The starting design is an 81-residue minibinder, modelled against an inner-membrane translocator, possibly just one domain of that protein.

Target sequence: MSDYSYKHPSNVQLNKGHKHTDDFITKKYILKMLRDPQKLKSLIEEHRATPVGRAATRDHGVIQHSQDLQTLLDKLRRGSKENGFVTVCLRRHEDYRVGITTGVRGEPVEITEDSYSSEEACEHAIFLKRINRLLEEYSGEE

Starting binder sequence: RLFDKREHLAVWFFDRDELEEFLRERGFFRGPLRNLDDERALRFGRFGFRNPRTGDEVIAQYDNGIYYIREYLDARDDRFR

Co-folded model of the target and the binder:
């Protein structure tokens, strides 16, 4: 089991000044990776192969992402909760949708028409959407 | 519609207690589920609720500070009955 998939929310260690530090790390390291075409391609293909980590079992060892992919995933998961991307299962093994947490809490998730036949494919699609959103947020930066 | 029942329950919250109250008001209670294995529950932060009157199940998930209803399993629309 990957303890990574169950993380406490970002409220720990994110008080005061951490936004400035987070922006510095994003600009210095993460955007550098995303703006390098060969590195970006490598990260996308690594994620496509194993979008969801896997806990160790009797028959399988733990599947871990590379340090660079893990760093990217940690950043992507710390984004705003409003308008966040989630996977919604409409029909197991047949129809997984990208959902958007829009509006006021307690109101419906916006279930998009982006449909995938597996949970893993949907998670990979979300990963790509988060990268694009991050690049848009930092457009004009370095 | 593909997800008529889903639309009424496809909600998100910051606090687990809010999501549980929302579901309790609609007849869904924590309990053993047929459609959630313990390994995936622990690994992905998933937990479930069952409506004892209908047999319907709801699977919720914690993800990056939010709790949302990930899946609705309609006991009457089971396509494998």
């Amino acid at each position: 089991m990957s303890d990574y998939s169950y993380k406490h929310p970002s409220n720990v260690q994110l008080n005061k000044g951490h936004k400035h530090t987070d922006d510095f790390i994003t600009k210095k390291y993460i955007l550098k990776m995303l703006r390098d075409p060969q590195k970006l391609k490598s990260l996308i293909e690594e994620h496509r192969a194993t979008p969801v980590g896997r806990a160790a079992t009797r028959d399988h060892g733990v599947i871990q992402h590379s340090q660079d992919l893990q760093t990217l995933l940690d950043k992507l998961r710390r984004g705003s909760k409003e308008n966040g991307f989630v996977t919604v299962c409409l029909r197991r093994h047949e129809d997984y949708r990208v959902g958007i947490t829009t509006g006021v809490r307690g109101e419906p998730v916006e279930i998009t028409e982006d449909s995938y036949s597996s949970e893993e494919a949907c998670e990979h699609a979300i990963f790509l959407k988060r990268i694009n959103r991050l690049l848009e947020e930092y457009s004009g930066e370095e | 519609r593909l997800f008529d029942k889903r639309e009424h329950l496809a909600v998100w919250f910051f606090d687990r207690d809010e999501l549980e109250e929302f579901l309790r008001e609609r007849g869904f209670f924590r309990g053993p589920l047929r459609n959630l294995d313990d390994e995936r529950a622990l690994r992905f932060g998933r937990f479930g609720f069952r409506n004892p009157r209908t047999g319907d199940e709801v699977i919720a998930q914690y993800d990056n500070g939010i709790y949302y209803i990930r899946e609705y399993l309609d006991a009457r629309d089971d396509r494998f009955r």

The binder's third strand lies along a target strand, with binder Tyr68, Arg70 and Glu71 meeting the stretch from target Val86 to Arg92. A binder loop carrying Trp12 rests on the target between Thr101 and Val109. Salt bridges link binder Glu18 to target Arg105, and binder Arg40, Arg46 and Arg70 to target Glu119.

All structures and binding outcomes here are computer predictions, not measurements. Each candidate mutates the baseline, the best design so far, and is compared with it.

## Candidate 1: E18D

Glu18, in the binder's second helix, forms a salt bridge with target Arg105. Shortening it to aspartate is expected to hurt binding greatly, and the starting design remains the baseline. The model finds no reliable placement for this candidate. Since the charge is preserved, the likely problem is reach, although aspartate also suits helices less well.

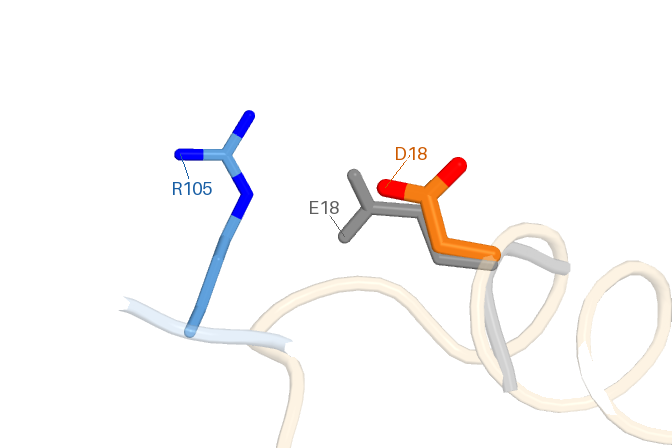
E18D near target Arg105, overlaid on the earlier pose, with the old side chain gray, the new one orange and target residues blue. Here and below, any dashes link polar atoms that lie close in one sampled model; the text follows the consensus of the predictions, so the two can differ.

## Candidate 2: A10S + F80Y

Both mutations fall in binder loops. Ala10 makes a backbone hydrogen bond with target Val109, while Phe80 has no consistent contact. Predicted binding is improved, and this becomes the baseline.

Ser10 keeps the bond and also packs against Val109, and Tyr80 settles against target Arg92. Elsewhere, binder Trp12 gains a backbone bond with target Glu107, and binder Asp63 pairs with target Arg130. Either added hydroxyl group could be responsible.

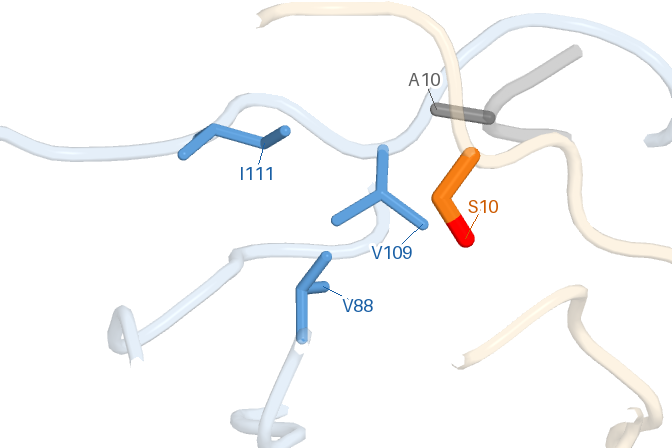
A10S beside target Val88, Val109 and Ile111.

## Candidate 3: F3R + W12T

Phe3, in the binder's first helix, has no lasting contact in this baseline. Trp12 covers target Thr101, Val104, Arg105 and Val109, and hydrogen-bonds to the backbone of target Thr102, Gly106 and Glu107. The pair is computed to be favorable and is carried forward.

Arg3 stays out of the interface. Thr12 gives up the ring's packing but keeps the backbone bonds to Gly106 and Glu107, adding a side-chain bond to the Glu107 backbone. The binder shifts, losing some loop contacts while its Asp63 and Tyr68 reach target Val86 and Val109, respectively. A smaller residue may allow better seating, though neither mutation is tested alone.

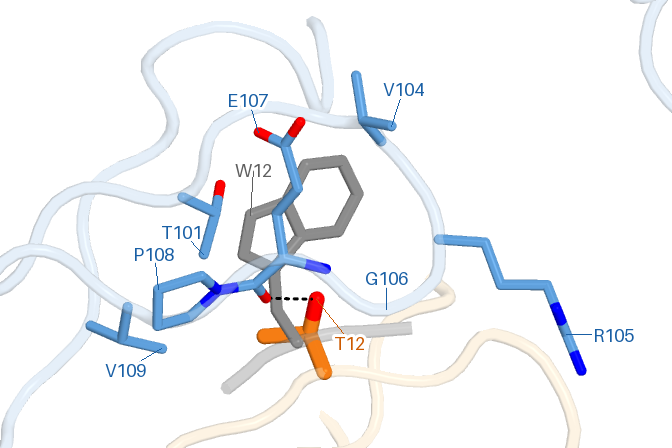
W12T beside target Thr101 and Val104 through Val109.

## Candidate 4: E18R + I66L

Binder Glu18 packs and pairs with target Arg105, and Ile66, in the third strand, touches target Lys81 and Thr101. Predicted binding is sharply reduced, so neither mutation is kept.

Leu66 retains the same partners, but Arg18 brings a positive charge close to Arg105. Trading attraction for repulsion is the likelier cause, consistent with the sensitivity already seen at position 18.

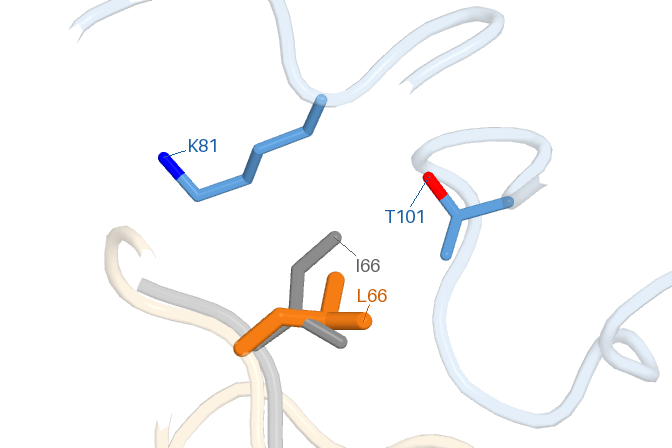
I66L with target Lys81 and Thr101.

## Candidate 5: Y68H + R70M

Binder Tyr68 packs against target Val86, Thr87 and Val109. Binder Arg70 touches Thr87, shares backbone hydrogen bonding with target Cys89 and forms a salt bridge with target Glu119. Both also bond to the Thr87 backbone. The mutations are computed to be strongly unfavorable, and the baseline stands.

His68 keeps its hydrogen bond but stops packing on Thr87, and Met70 retains only the Cys89 bond. Thinner coverage of the target strand probably outweighs new salt bridges from binder Arg40 to target Glu119 and Glu120.

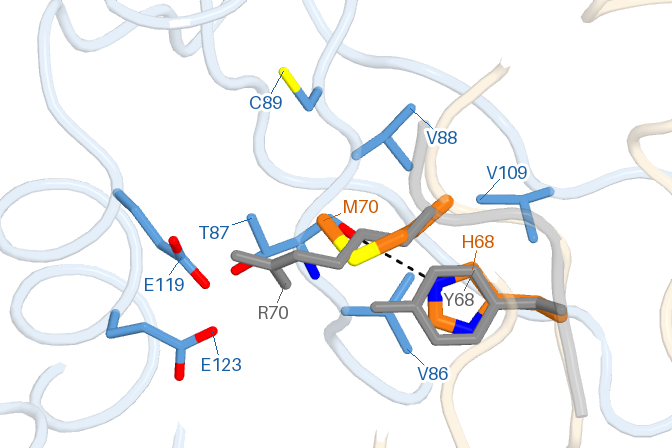
Y68H + R70M near target Val86 through Cys89, Val109 and Glu119.

## Candidate 6: F14I

Phe14, in a binder loop, lies against target Lys81, Gly103, Val104 and Arg105. Isoleucine here is expected to hurt and is dropped. The binder adopts a different pose, with Ile14 on target Leu90. A branched side chain apparently cannot replace the flat ring at the original site.

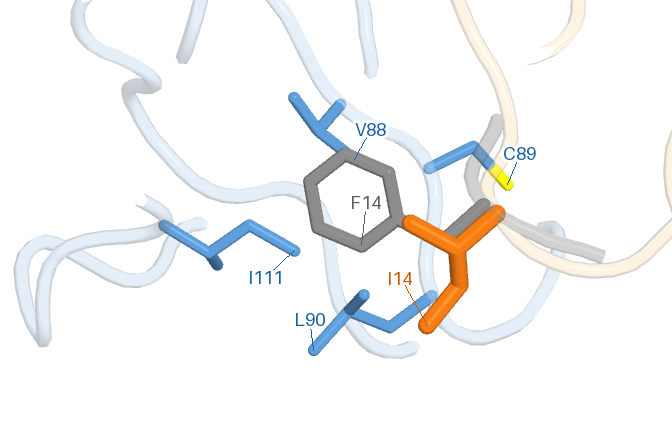
F14I near target Val88, Cys89, Leu90 and Ile111, with the old binder overlaid on the new pose.

## Candidate 7: F14M + Y68F

These mutations replace binder Phe14, on target Lys81 and Gly103 through Arg105, and binder Tyr68, on target Val86, Thr87 and Val109. Predicted binding is reduced, leaving the baseline in place.

The pose shifts, and Met14 misses Lys81. Phe68 still covers the valines but loses Thr87, having no hydroxyl to bond with its backbone. Either loss could matter.

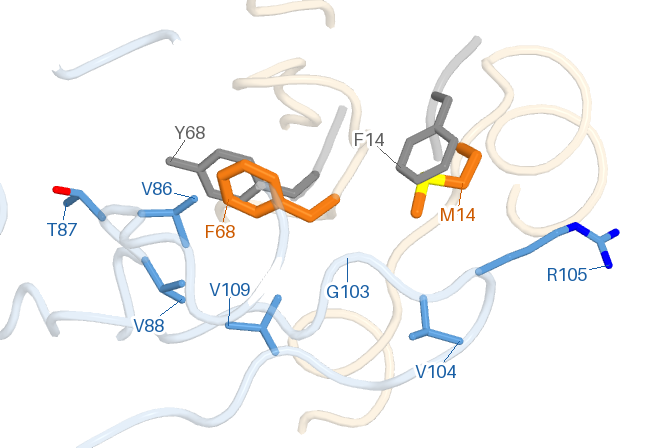
F14M + Y68F with target Val86 through Val88, Gly103 through Arg105, and Val109.

## Candidate 8: F44W + E71K

Phe44, in the binder's third helix, only grazes target Gly53. Glu71, in its third strand, packs on target Cys89 and Arg92 and forms a salt bridge with the latter. The pair is expected to hurt badly and is discarded.

No dependable pose emerges. Lysine would plausibly repel Arg92, although the bulkier tryptophan may contribute.

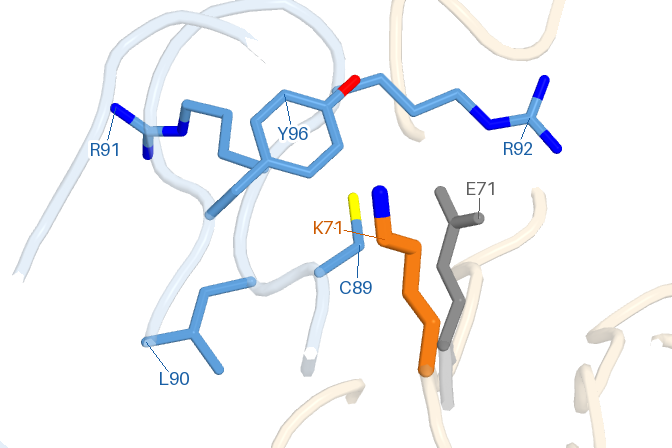
E71K overlaid on the earlier pose, near target Cys89 through Arg92 and Tyr96.

## Candidate 9: T12N

Binder Thr12 hydrogen-bonds to the backbone of target Gly106 and Glu107. Asparagine is computed to be unfavorable, so threonine stays. Asn12 makes the same bonds, and the contacts leave the difference unexplained.

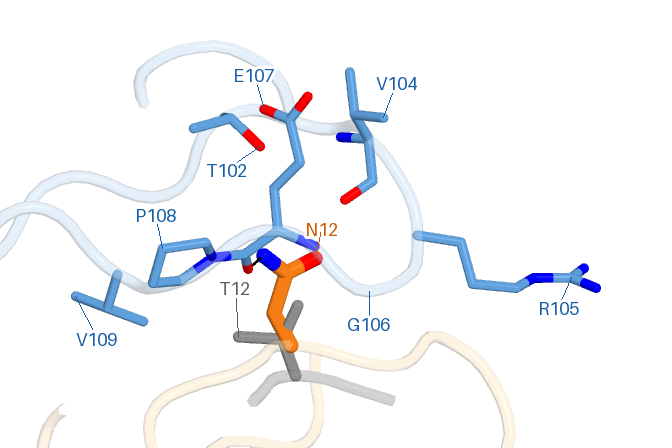
T12N beside target Thr102 and Val104 through Val109.

## Candidate 10: D63V + Y68H

Asp63, in the binder's second strand, touches target Val86 and pairs with target Arg130. Binder Tyr68 spans target Val86, Thr87 and Val109. Predicted binding falls steeply, and the candidate is set aside.

Its placement is uncertain. Valine cannot form the salt bridge, but the recurrence of His68 in a poor candidate casts suspicion on that mutation too.

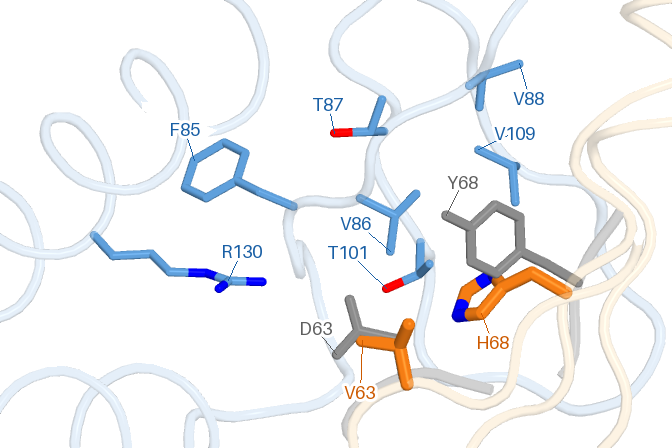
D63V + Y68H overlaid on the earlier pose, near target Val86, Thr87, Val109 and Arg130.

## Candidate 11: S10A + Y68H

Binder Ser10 now merely brushes target Pro108 and Val109, while binder Tyr68 holds target Val86, Thr87 and Val109. The combination is computed to be highly unfavorable, and the baseline is retained.

Again the model cannot place the binder with confidence. Histidine at 68 is never tested alone, but it fares poorly with three different partners, suggesting that its smaller, more polar ring suits this valine-rich patch badly.

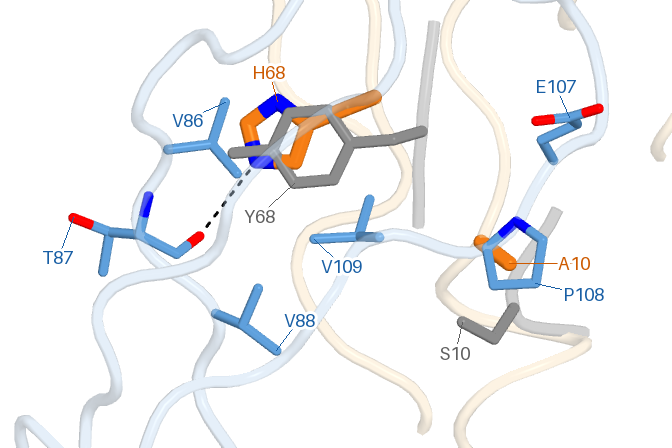
S10A + Y68H near target Val86 through Val88 and Glu107 through Val109.

## Candidate 12: R70Y

Binder Arg70 contacts target Thr87 and Cys89 and forms a salt bridge with target Glu119. Tyrosine is expected to help, giving a new baseline.

Tyr70 lies across target Thr87, Val88 and Cys89, keeps the backbone bond to Cys89 and hydrogen-bonds to Glu119. Binder Arg40 gains salt bridges to target Glu119 and Glu120, while binder Asp63 loses target Arg130 and binder Tyr68 stops packing on Thr87. The likely advantage is a broad ring with a polar tip, a combination methionine lacks.

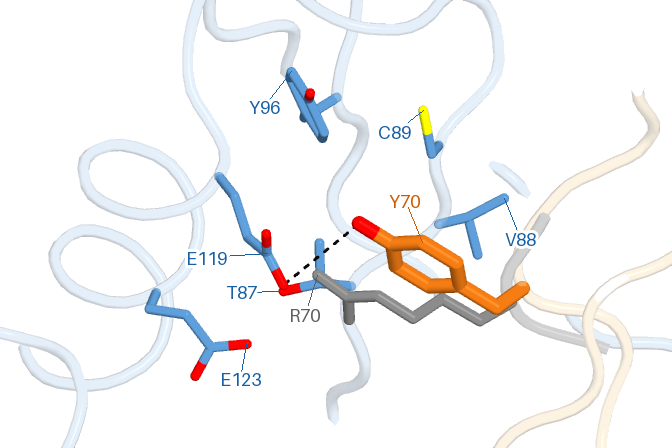
R70Y with target Thr87 through Cys89, Tyr96, Glu119 and Glu123.

## Candidate 13: E7H

Glu7, in the binder's first helix, has no regular target partner. Predicted binding is essentially unchanged, and the mutation is not adopted. His7 also stays clear of the target, which probably explains the tolerance, although binder Tyr68 regains its packing on target Thr87.

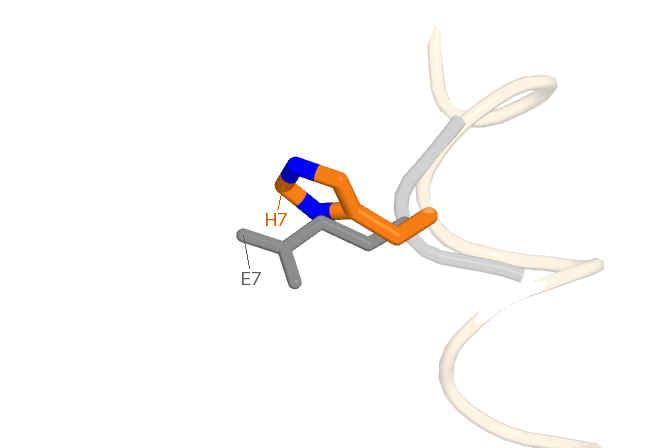
E7H, with no target residue near enough to draw.

## Candidate 14: G65D

Gly65, in a binder loop, makes only glancing contact with target Lys81. Aspartate is computed to be roughly neutral, so glycine remains.

Asp65 packs against Lys81 without forming a salt bridge. Other contacts appear, including binder Asp63 with target Arg130, while binder Phe14 loses target Gly103. The gains and losses may cancel.

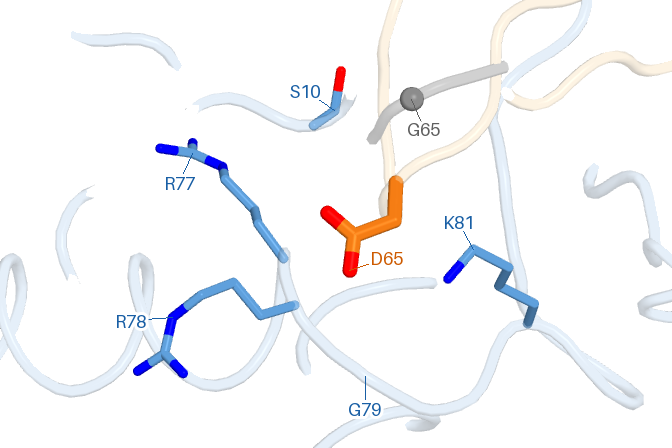
G65D near target Ser10, Arg77 through Gly79, and Lys81.

## Candidate 15: I59D + R79L

Ile59, in the binder's second strand, scarcely reaches target Arg92. Binder loop residue Arg79 packs against target Arg91, despite their like charges, and pairs with target Glu94. Predicted binding is greatly reduced, and both mutations are rejected.

There is no trustworthy pose to inspect. Leucine removes a possible repulsion but also the salt bridge, and aspartate, a poor strand former, may unsettle the binder's fold.

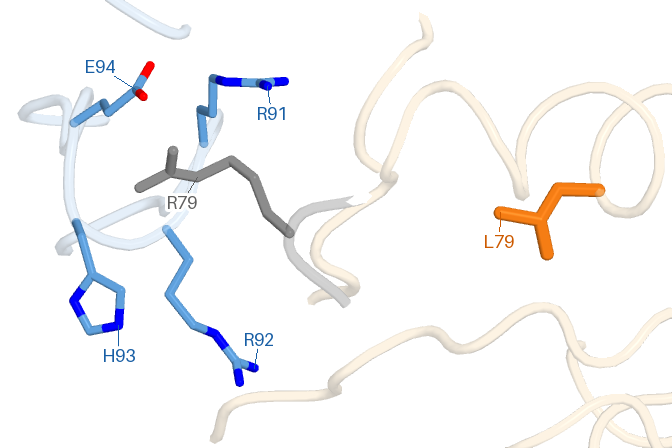
R79L overlaid on the earlier pose, near target Arg91 through Glu94.

## Candidate 16: F13Y + L73I

Binder loop residue Phe13 lightly touches target Arg105, and Leu73, in the third strand, is similarly marginal at target Arg92. Together the mutations improve predicted binding and enter the baseline.

Tyr13 now packs against Arg105, Ile73 remains peripheral, and binder Tyr68 recovers its packing on target Thr87. An aromatic ring against arginine is a plausible source of the gain, though Ile73 may share the credit.

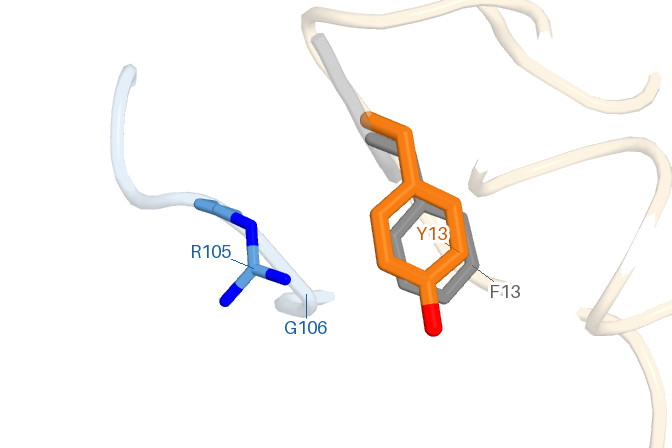
F13Y beside target Arg105 and Gly106.

## The resulting design

Candidate 16 is the best overall, carrying F3R + A10S + W12T + F13Y + R70Y + L73I + F80Y. Its interface is modelled with confidence, and its predicted binding is much better than that of the starting design.

Final binder sequence: RLRDKREHLSVTYFDRDELEEFLRERGFFRGPLRNLDDERALRFGRFGFRNPRTGDEVIAQYDNGIYYIYEYIDARDDRYR

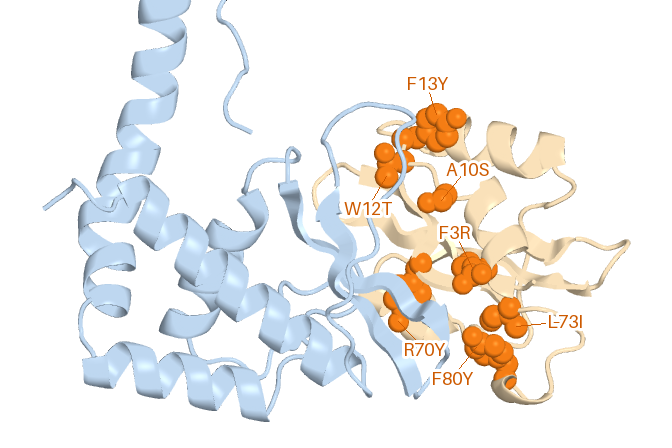
The final complex, with the target pale blue, the binder pale orange and side chains that differ from the start as orange spheres.

## What this target wants

Along the target strand from Val86 to Cys89, the predictions favor tyrosines at binder positions 68 and 70, offering both broad packing and hydrogen bonds. At the target loop around Arg105, they favor threonine at binder position 12, phenylalanine at 14 and glutamate at 18, with tyrosine at 13 supported only as part of a pair. Charges are best kept complementary, with binder Glu71 facing target Arg92 and binder Arg40 and Arg46 facing target Glu119.

The predictions argue against shortening or reversing the charge at binder position 18, removing the ring at 14, or placing asparagine at 12. Histidine or phenylalanine at 68, methionine at 70 and lysine at 71 also look best avoided, though that evidence comes from paired mutations.